Side-chain changes in a minibinder against an L,D-transpeptidase domain

The target was an L,D-TPase catalytic domain-containing protein from the Terrabacteria group: MISGGMEVEVAEDEPWIDVDLSDQMVYAYVGRELVNSFLVSTGTWRTPTVTGQYRIYVKYRYTDMAGPGYYLPDVPYTMYFYKGYGLHGTYWHNNFGTPMSHGCINLRTEDAAWLFDFASVGTLVNIHD

The starting design was a helical minibinder of 69 residues: DEITVDEEDYKIFLRGLFKIYDDLMNGKLSKKEAKKKAYKLFKKYPNALIYMLMHMDIAMAYYKEYLKQ

Computed backbone of the complex, before any changes:
């Protein structure tokens, strides 16, 4: 299957996630079947969301996100796929459809909850323009 | 970006958040206390939080200056 000009090799029953940066959409697939989709906010042009194929390596129902000089407690439904980048719920804005993050994929919290239940550690995340 | 923030409000927000972070890391605040203070700050300055997260390079430059004082 080709998505965003990249070949996606998944089994017929394999759940995976497609992130379209141009559309600001996350699509949830099982094999070739689209099963859900969400309007999201990804990284700004200054801090773009990485493209490529990644696999979720850890999931947290809640996690604190912190770095030098900043502290963002209790971020819900977080699924990291590459370094400190992940898909997660968002309590600080409702401006989905517009790039607004420092590289993560911001979902409405209820959409993140669905995706959290859908995905597992090892689930493919395909990110493209 | 469509988010705008008064520059003085932004500086107040950042200094507040820098202090929360530093106090948490130095053991002067518990996680519970830090979360409570952070949520109050975010409620008072919601656009500053969004602006900071969209422009982390600017925020980190302010933090470096904060550390010199």
């Amino acid at each position: 299957m080709i998505s965003g000009g990249m070949e996606v090799e998944v089994a017929e029953d394999e759940p995976w996630i497609d992130v379209d940066l141009s559309d600001q959409m996350v699509y949830a697939y099982v094999g070739r079947e689209l099963v859900n989709s969400f309007l999201v906010s990804t990284g700004t042009w200054r801090t773009p969301t990485v493209t490529g194929q990644y696999r979720i390596y850890v999931k947290y129902r809640y996690t604190d996100m912190a770095g030098p000089g900043y502290y963002l407690p209790d971020v819900p439904y977080t699924m990291y796929f590459y370094k400190g980048y992940g898909l997660h719920g968002t309590y600080w804005h409702n401006n989905f459809g517009t790039p607004m993050s420092h590289g993560c994929i911001n979902l409405r919290t209820e959409d993140a909850a669905w995706l959290f239940d859908f995905a597992s550690v090892g689930t493919l995340v395909n990110i493209h323009d | 970006d469509e988010i705008t923030v008064d520059e003085e409000d932004y500086k107040i927000f950042l200094r507040g958040l820098f202090k929360i972070y530093d106090d948490l890391m130095n053991g002067k605040l518990s996680k519970k206390e830090a979360k409570k203070k952070a949520y109050k700050l975010f409620k008072k300055y919601p656009n500053a939080l969004i602006y900071m997260l969209m422009h982390m390079d600017i925020a980190m430059a302010y933090y470096k200056e904060y550390l010199k004082q």

The site centred on target residues Ala66 to Leu72, where two strands met in a turn at Pro68 and Gly69. Surrounding target loops supplied Pro73, the charged Arg46, Asp64 and Asp74, and a ring-rich patch including Tyr91, Trp92, His93, Met100 and His102. All structures were modelled, and every effect on binding is a prediction, not a measurement.

The first trial gave the binder glutamate in place of Ile50, which lay against target Trp92 and His93, and methionine in place of Leu53, which met target Leu72 and Trp92. Predicted affinity was higher, and both changes were kept. Glu50 retained only His93, while Met53 held the leucine's partners. Flexible methionine may have fitted that surface better, although neither change was tested alone.

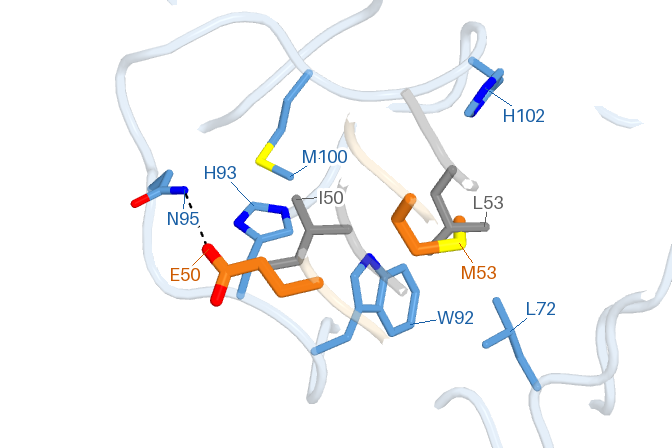
Glutamate in place of Ile50 and methionine in place of Leu53, with old side chains gray, new ones orange and target residues, including Leu72, Trp92 and His93, blue. In every panel, a dashed line is a polar contact in that particular model; some don't hold up in repeat predictions, and the text doesn't count them.

The second trial put leucine in place of Phe18 and valine in place of Met60, which had touched target Gly69 and Pro68, respectively. The variant ranked far worse than the best design so far. Leu18 still met Gly69, but Val60 scarcely reached Pro68, and binder Tyr21 lost target Gly67 and Pro68. The smaller side chains probably loosened the fit around the turn.

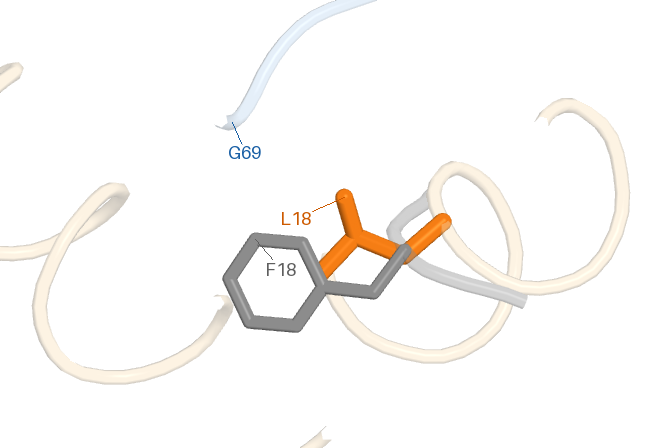
Leucine in place of Phe18, beside target Gly69.

Next came phenylalanine in place of Leu49, which rested on target Leu72 and Trp92, and serine in place of Tyr63, which covered target Pro68 and Gly69. The calculation strongly disfavored the pair. No reliable binding arrangement emerged, so contacts could not explain the loss.

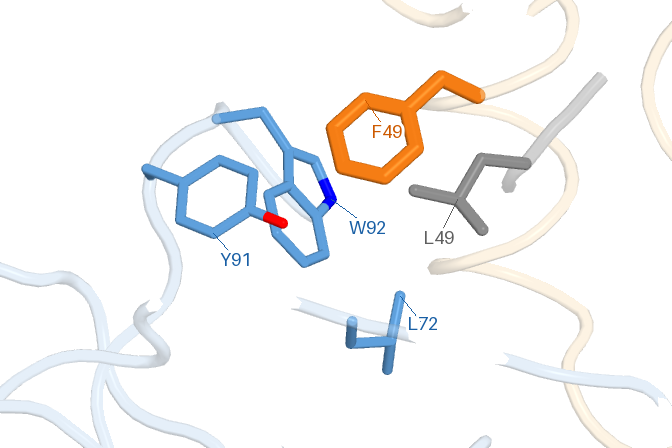
Phenylalanine in place of Leu49, near target Leu72, Tyr91 and Trp92.

The fourth trial introduced glutamate in place of Leu17, a neighbour of target Tyr70, and glutamate in place of Ala48, which had no persistent partner. It outperformed the best design so far in silico and succeeded it. Glu17 lay along target Tyr70 and Tyr71 and hydrogen-bonded to the Tyr71 backbone, while Glu48 remained unengaged. The new bond plausibly helped by anchoring the helix to the strand, though the added negative charge could also have mattered.

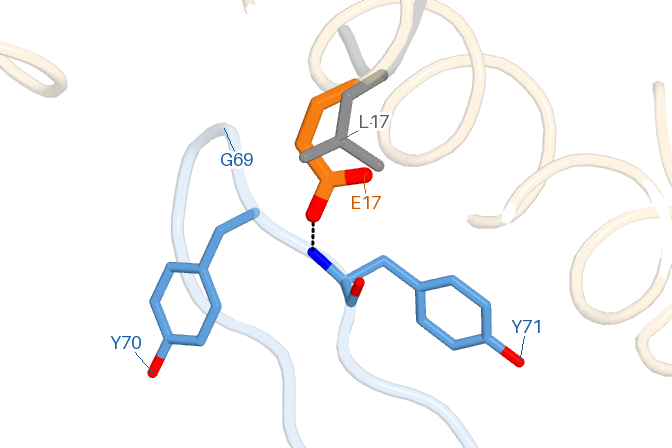
Glutamate in place of Leu17, with target Gly69, Tyr70 and Tyr71.

The fifth trial combined arginine in place of Tyr39 with methionine in place of Glu50. The tyrosine had touched target Pro73 and hydrogen-bonded to target Asp74, and the glutamate had met target His93. A predicted loss followed. Arg39 formed a salt bridge with Asp74 but left Pro73, while Met50 stayed on His93. An ion pair competing with water may not have repaid the loss of the ring.

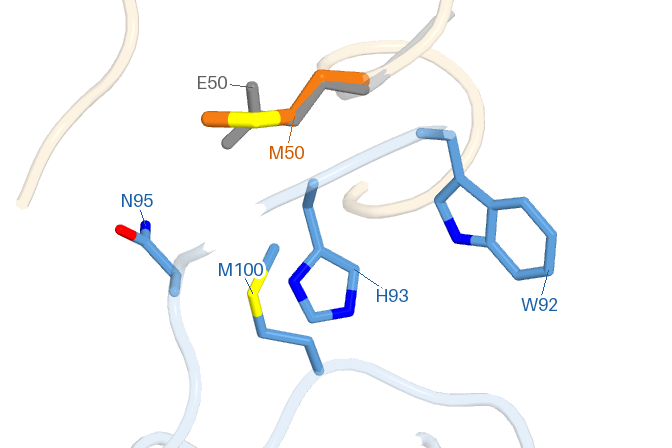
Methionine in place of Glu50, near target Trp92 and His93.

The sixth trial again used arginine in place of Tyr39, at target Pro73 and Asp74, now with arginine in place of Glu50, at target His93. Predicted affinity was lower than for the best design so far. Arg39 paired with Asp74, and Arg50 added a hydrogen bond to the backbone of target Trp92. Since this trial and the fifth both removed Tyr39 and Glu50, either removal could have been responsible.

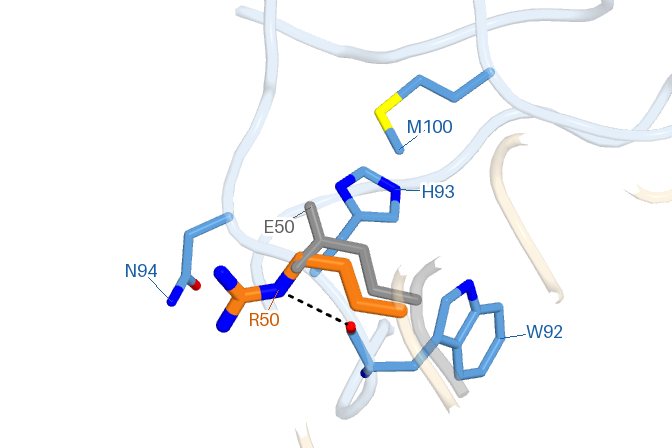
Arginine in place of Glu50, near target Trp92 and His93.

The seventh trial set glutamate in place of Tyr21, whose side chain spanned target Ala66 to Tyr70, and alanine in place of Tyr39, the partner of target Pro73 and Asp74. The predicted loss was large. Glu21 hydrogen-bonded to the target's Gly69 backbone and touched its Tyr71 but no longer covered the turn, and Ala39 made no lasting contact. Losing so much aromatic surface was the likely cost.

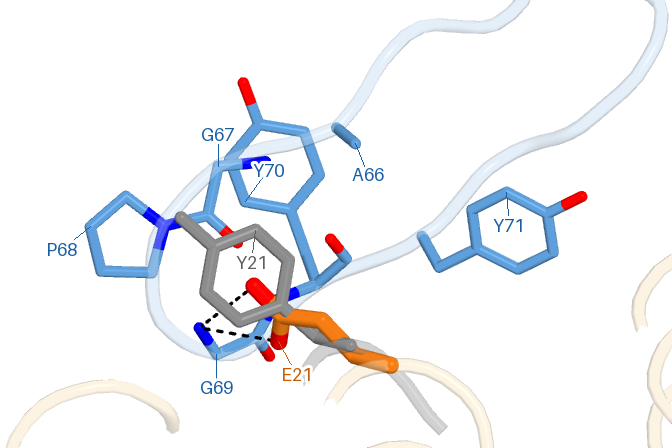
Glutamate in place of Tyr21, along target Ala66 to Tyr71.

In the eighth trial, arginine in place of Tyr21, on the target's turn, accompanied proline in place of Leu49, which by then touched only target Trp92. This design ranked far worse, and it could not be placed on the target with confidence. Proline may have disturbed the third helix, but there were no dependable contacts to interpret.

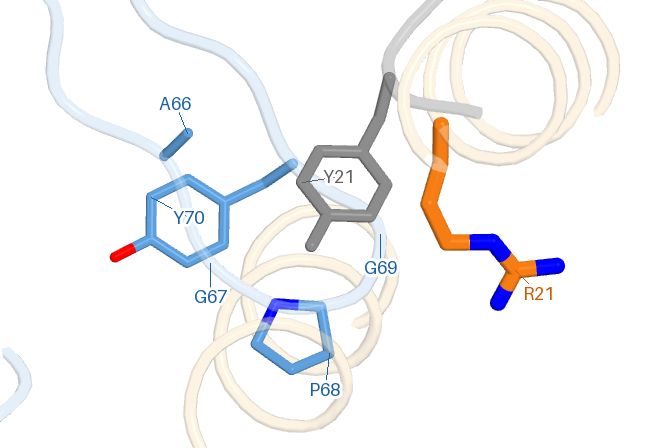
Arginine in place of Tyr21, laid onto the earlier design's pose beside target Ala66 to Tyr70.

The ninth trial paired histidine in place of Phe18, at target Gly69, with glutamate in place of Tyr21, across target Ala66 to Tyr70. Predicted affinity fell steeply. The binder's position was left uncertain, so a poor match between polar side chains and the turn remained a conjecture.

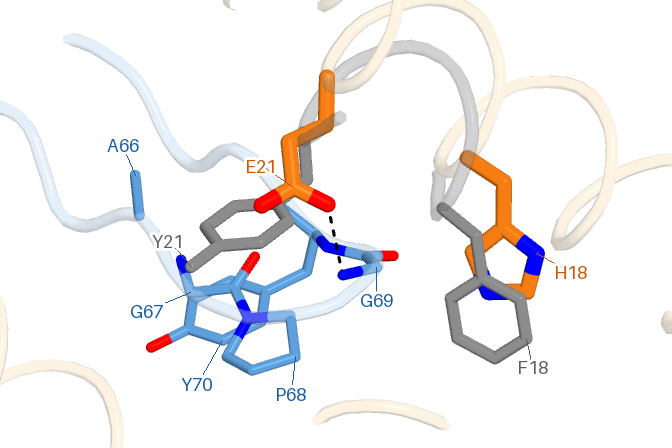
Histidine in place of Phe18 and glutamate in place of Tyr21, with target Ala66 to Tyr70.

The tenth trial brought tyrosine in place of Lys31, which only grazed target Asp64 and Tyr71, and valine in place of Phe42, which sat against target Leu72, Pro73 and Tyr91. The variant underperformed in silico by a wide margin. It yielded no trustworthy complex, though valine was plausibly too short to fill the phenylalanine's hydrophobic niche.

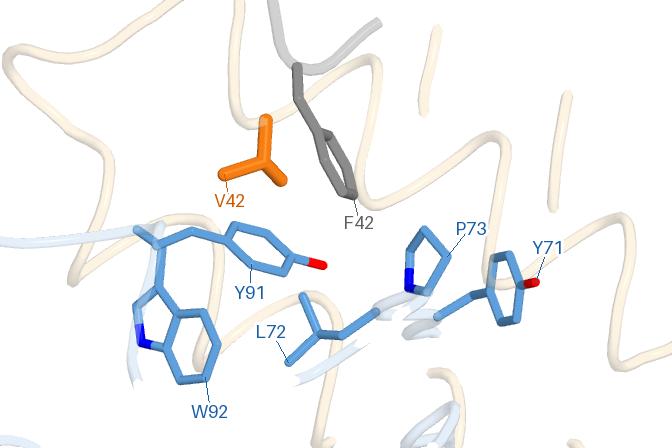
Valine in place of Phe42, laid onto the earlier design's pose near target Leu72, Pro73 and Tyr91.

The eleventh trial tested glutamine in place of Tyr21, which covered the target's turn, and leucine in place of Asp57, then salt-bridged to target Arg46. It was heavily disfavored by the calculation. Gln21 hydrogen-bonded to the backbone of target Gly67, Gly69 and Tyr70, while Leu57 found no stable partner. The new bonds apparently could not offset the loss of both ring and salt bridge.

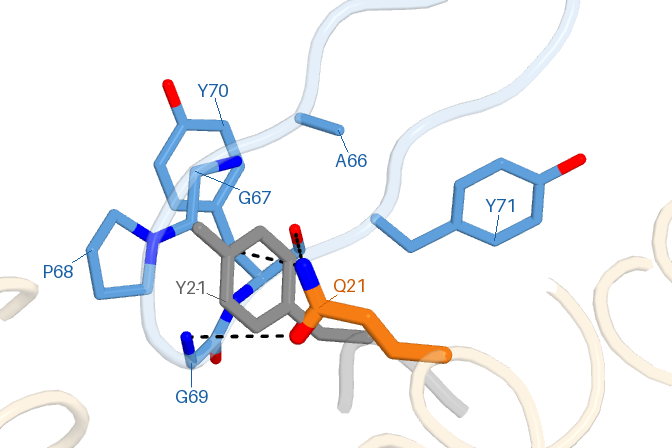
Glutamine in place of Tyr21, along target Ala66 to Tyr71.

The twelfth trial put tryptophan in place of Tyr21, over target Ala66 to Tyr70, and valine in place of Ala38, against target Tyr71 and Pro73. It ranked worse. Both new residues kept the old partners, but binder Glu17 and Ile20 no longer rested on Tyr71, and binder Phe42 lost Pro73. The added bulk may have shifted a close-fitting interface.

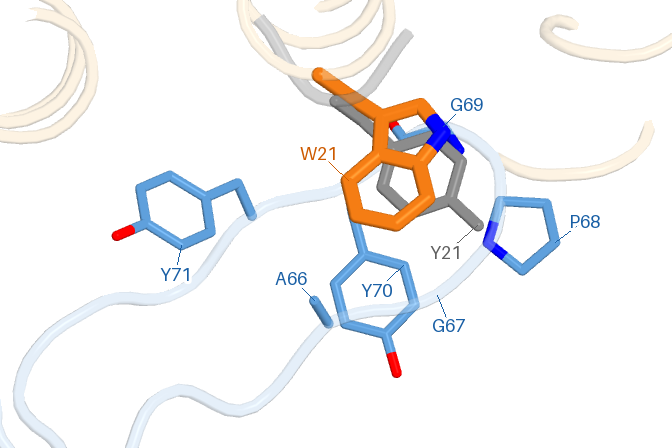
Tryptophan in place of Tyr21, along target Ala66 to Tyr71.

The thirteenth trial used serine in place of Ala38, at target Tyr71 and Pro73, and methionine in place of Ala59, which had no regular contact. The result was a predicted gain, and this became the best design so far. Ser38 kept only Pro73, whereas Met59 reached target Gly69 and Tyr70. Extra cover for the turn was the likelier cause, though it was not isolated. Binder Glu17 and Ile20 again ceased to rest on Tyr71, suggesting that this alone had not caused the preceding loss.

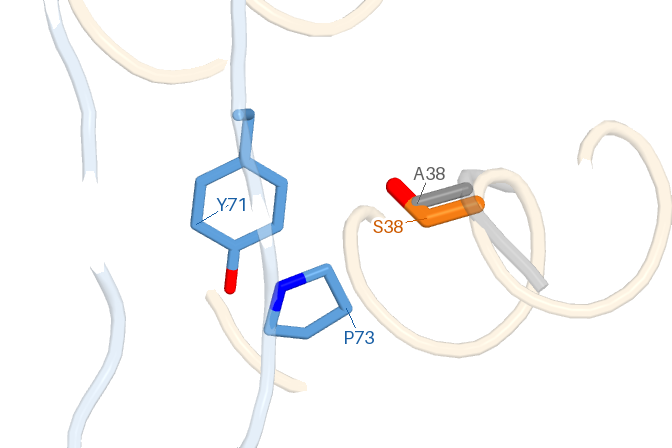
Serine in place of Ala38, beside target Tyr71 and Pro73.

The fourteenth trial introduced isoleucine in place of Leu24, on target Tyr71, and arginine in place of Lys35, which formed salt bridges with target Asp64 and Asp74 and touched target Tyr71 and Pro73. Predicted affinity was essentially unchanged, and neither change was kept. Ile24 still met Tyr71, while Arg35 held Pro73 and Asp74 but lost Asp64 and Tyr71. Contacts gained by binder Ile20 and Ser38 with Tyr71 may have compensated.

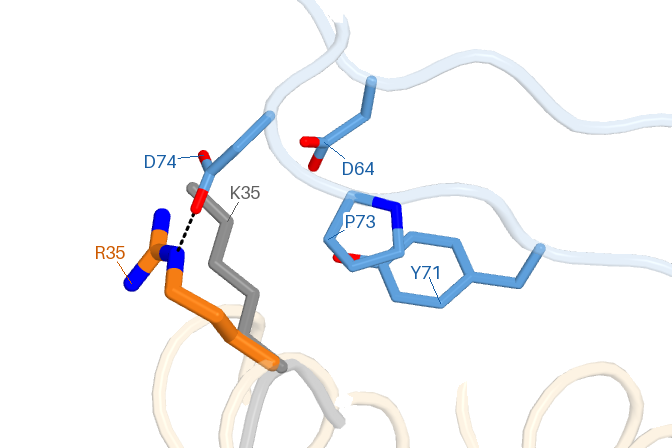
Arginine in place of Lys35, with target Asp64, Tyr71, Pro73 and Asp74.

The fifteenth trial joined proline in place of Glu50, beside target His93, with glutamine in place of Tyr63, over target Pro68 and Gly69. Predicted affinity was much lower. Pro50 hardly reached the target, Gln63 kept only Gly69, and binder Met59 and Met60 came away from the turn. The tyrosine may have seated the fourth helix, and proline may also have strained the third.

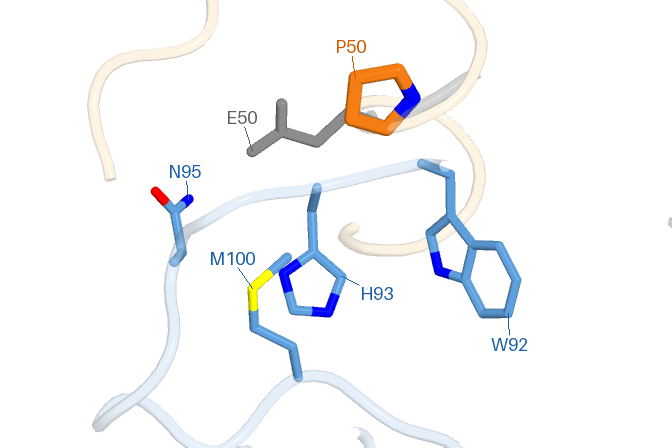
Proline in place of Glu50, near target Trp92 and His93.

The sixteenth trial had isoleucine in place of Glu50, at target His93, and asparagine in place of Met56, which touched target Tyr70 and His102. A large predicted loss resulted. Ile50 kept His93, and Asn56 hydrogen-bonded to His102 but lost Tyr70, while binder Met59 left target Gly69 and Tyr70. The short, polar asparagine probably could not span the methionine's surface, although reverting position 50 may have contributed.

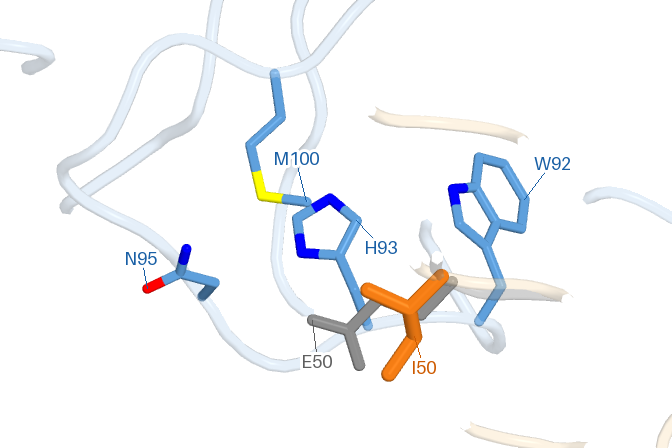
Isoleucine in place of Glu50, near target Trp92 and His93.

The seventeenth trial set proline in place of Asp57, now only brushing target Arg46, and alanine in place of Tyr63, on target Pro68 and Gly69. It ranked far worse. Pro57 had no consistent contact, Ala63 scarcely met the turn, and binder Met59 lost Gly69. Removal of the ring and a proline within the fourth helix were both plausible causes.

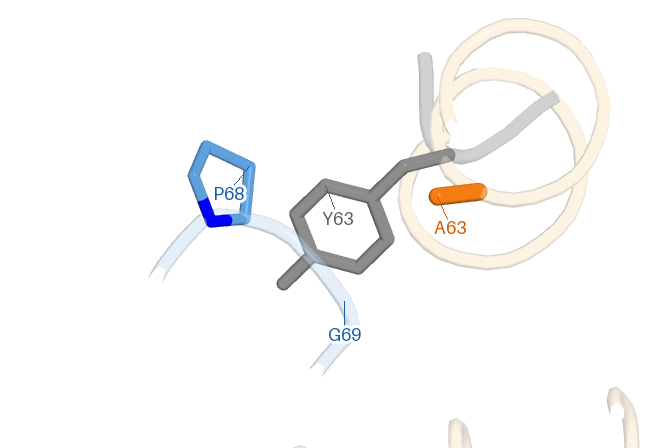
Alanine in place of Tyr63, beside target Pro68 and Gly69.

The best design overall came from the thirteenth trial: DEITVDEEDYKIFLRGEFKIYDDLMNGKLSKKEAKKKSYKLFKKYPNELEYMMMHMDIMMAYYKEYLKQ

It carried glutamate in place of Leu17, Ala48 and Ile50, serine in place of Ala38, and methionine in place of Leu53 and Ala59. It ranked far better than the starting design, and its interface was predicted with confidence.

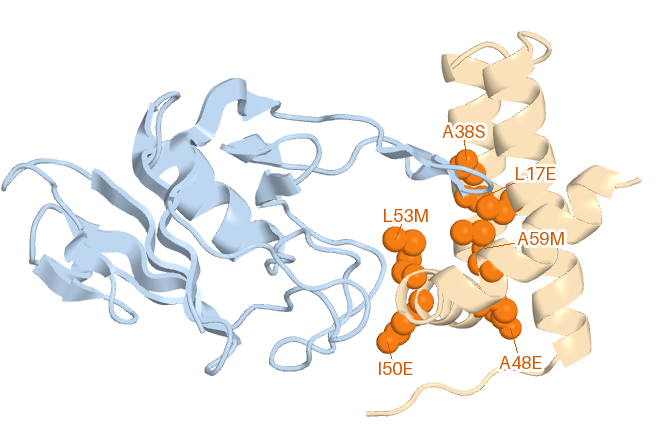
The whole final complex, with the target pale blue, the binder pale orange and side chains that differ from the start as orange spheres.

The predictions chiefly favored a binder that enclosed the target's Gly67 to Tyr70 turn in aromatic and long nonpolar side chains, here Phe18, Tyr21, Met56, Met59, Met60 and Tyr63. Glycine leaves backbone accessible and proline offers a nonpolar ring, which probably explains why broad, flat side chains suited this surface. Further along, the favored design set binder Phe42 against target Leu72, Pro73 and Tyr91, and binder Leu49 and Met53 against target Trp92, with a small residue at binder position 38. Its polar residues had specific partners: binder Glu17 met the target's Tyr71 backbone, Lys35 its Asp64 and Asp74, Tyr39 its Asp74, and Glu50 its His93.

The calculation disfavored variants that traded interface rings for small or polar side chains, even when new hydrogen bonds or salt bridges formed. It likewise disfavored those that shortened binder Met56 or Met60, enlarged binder positions 21 and 38 together, or put proline in a helix. Because changes always came in pairs, these preferences are firmer as a pattern than at any single position.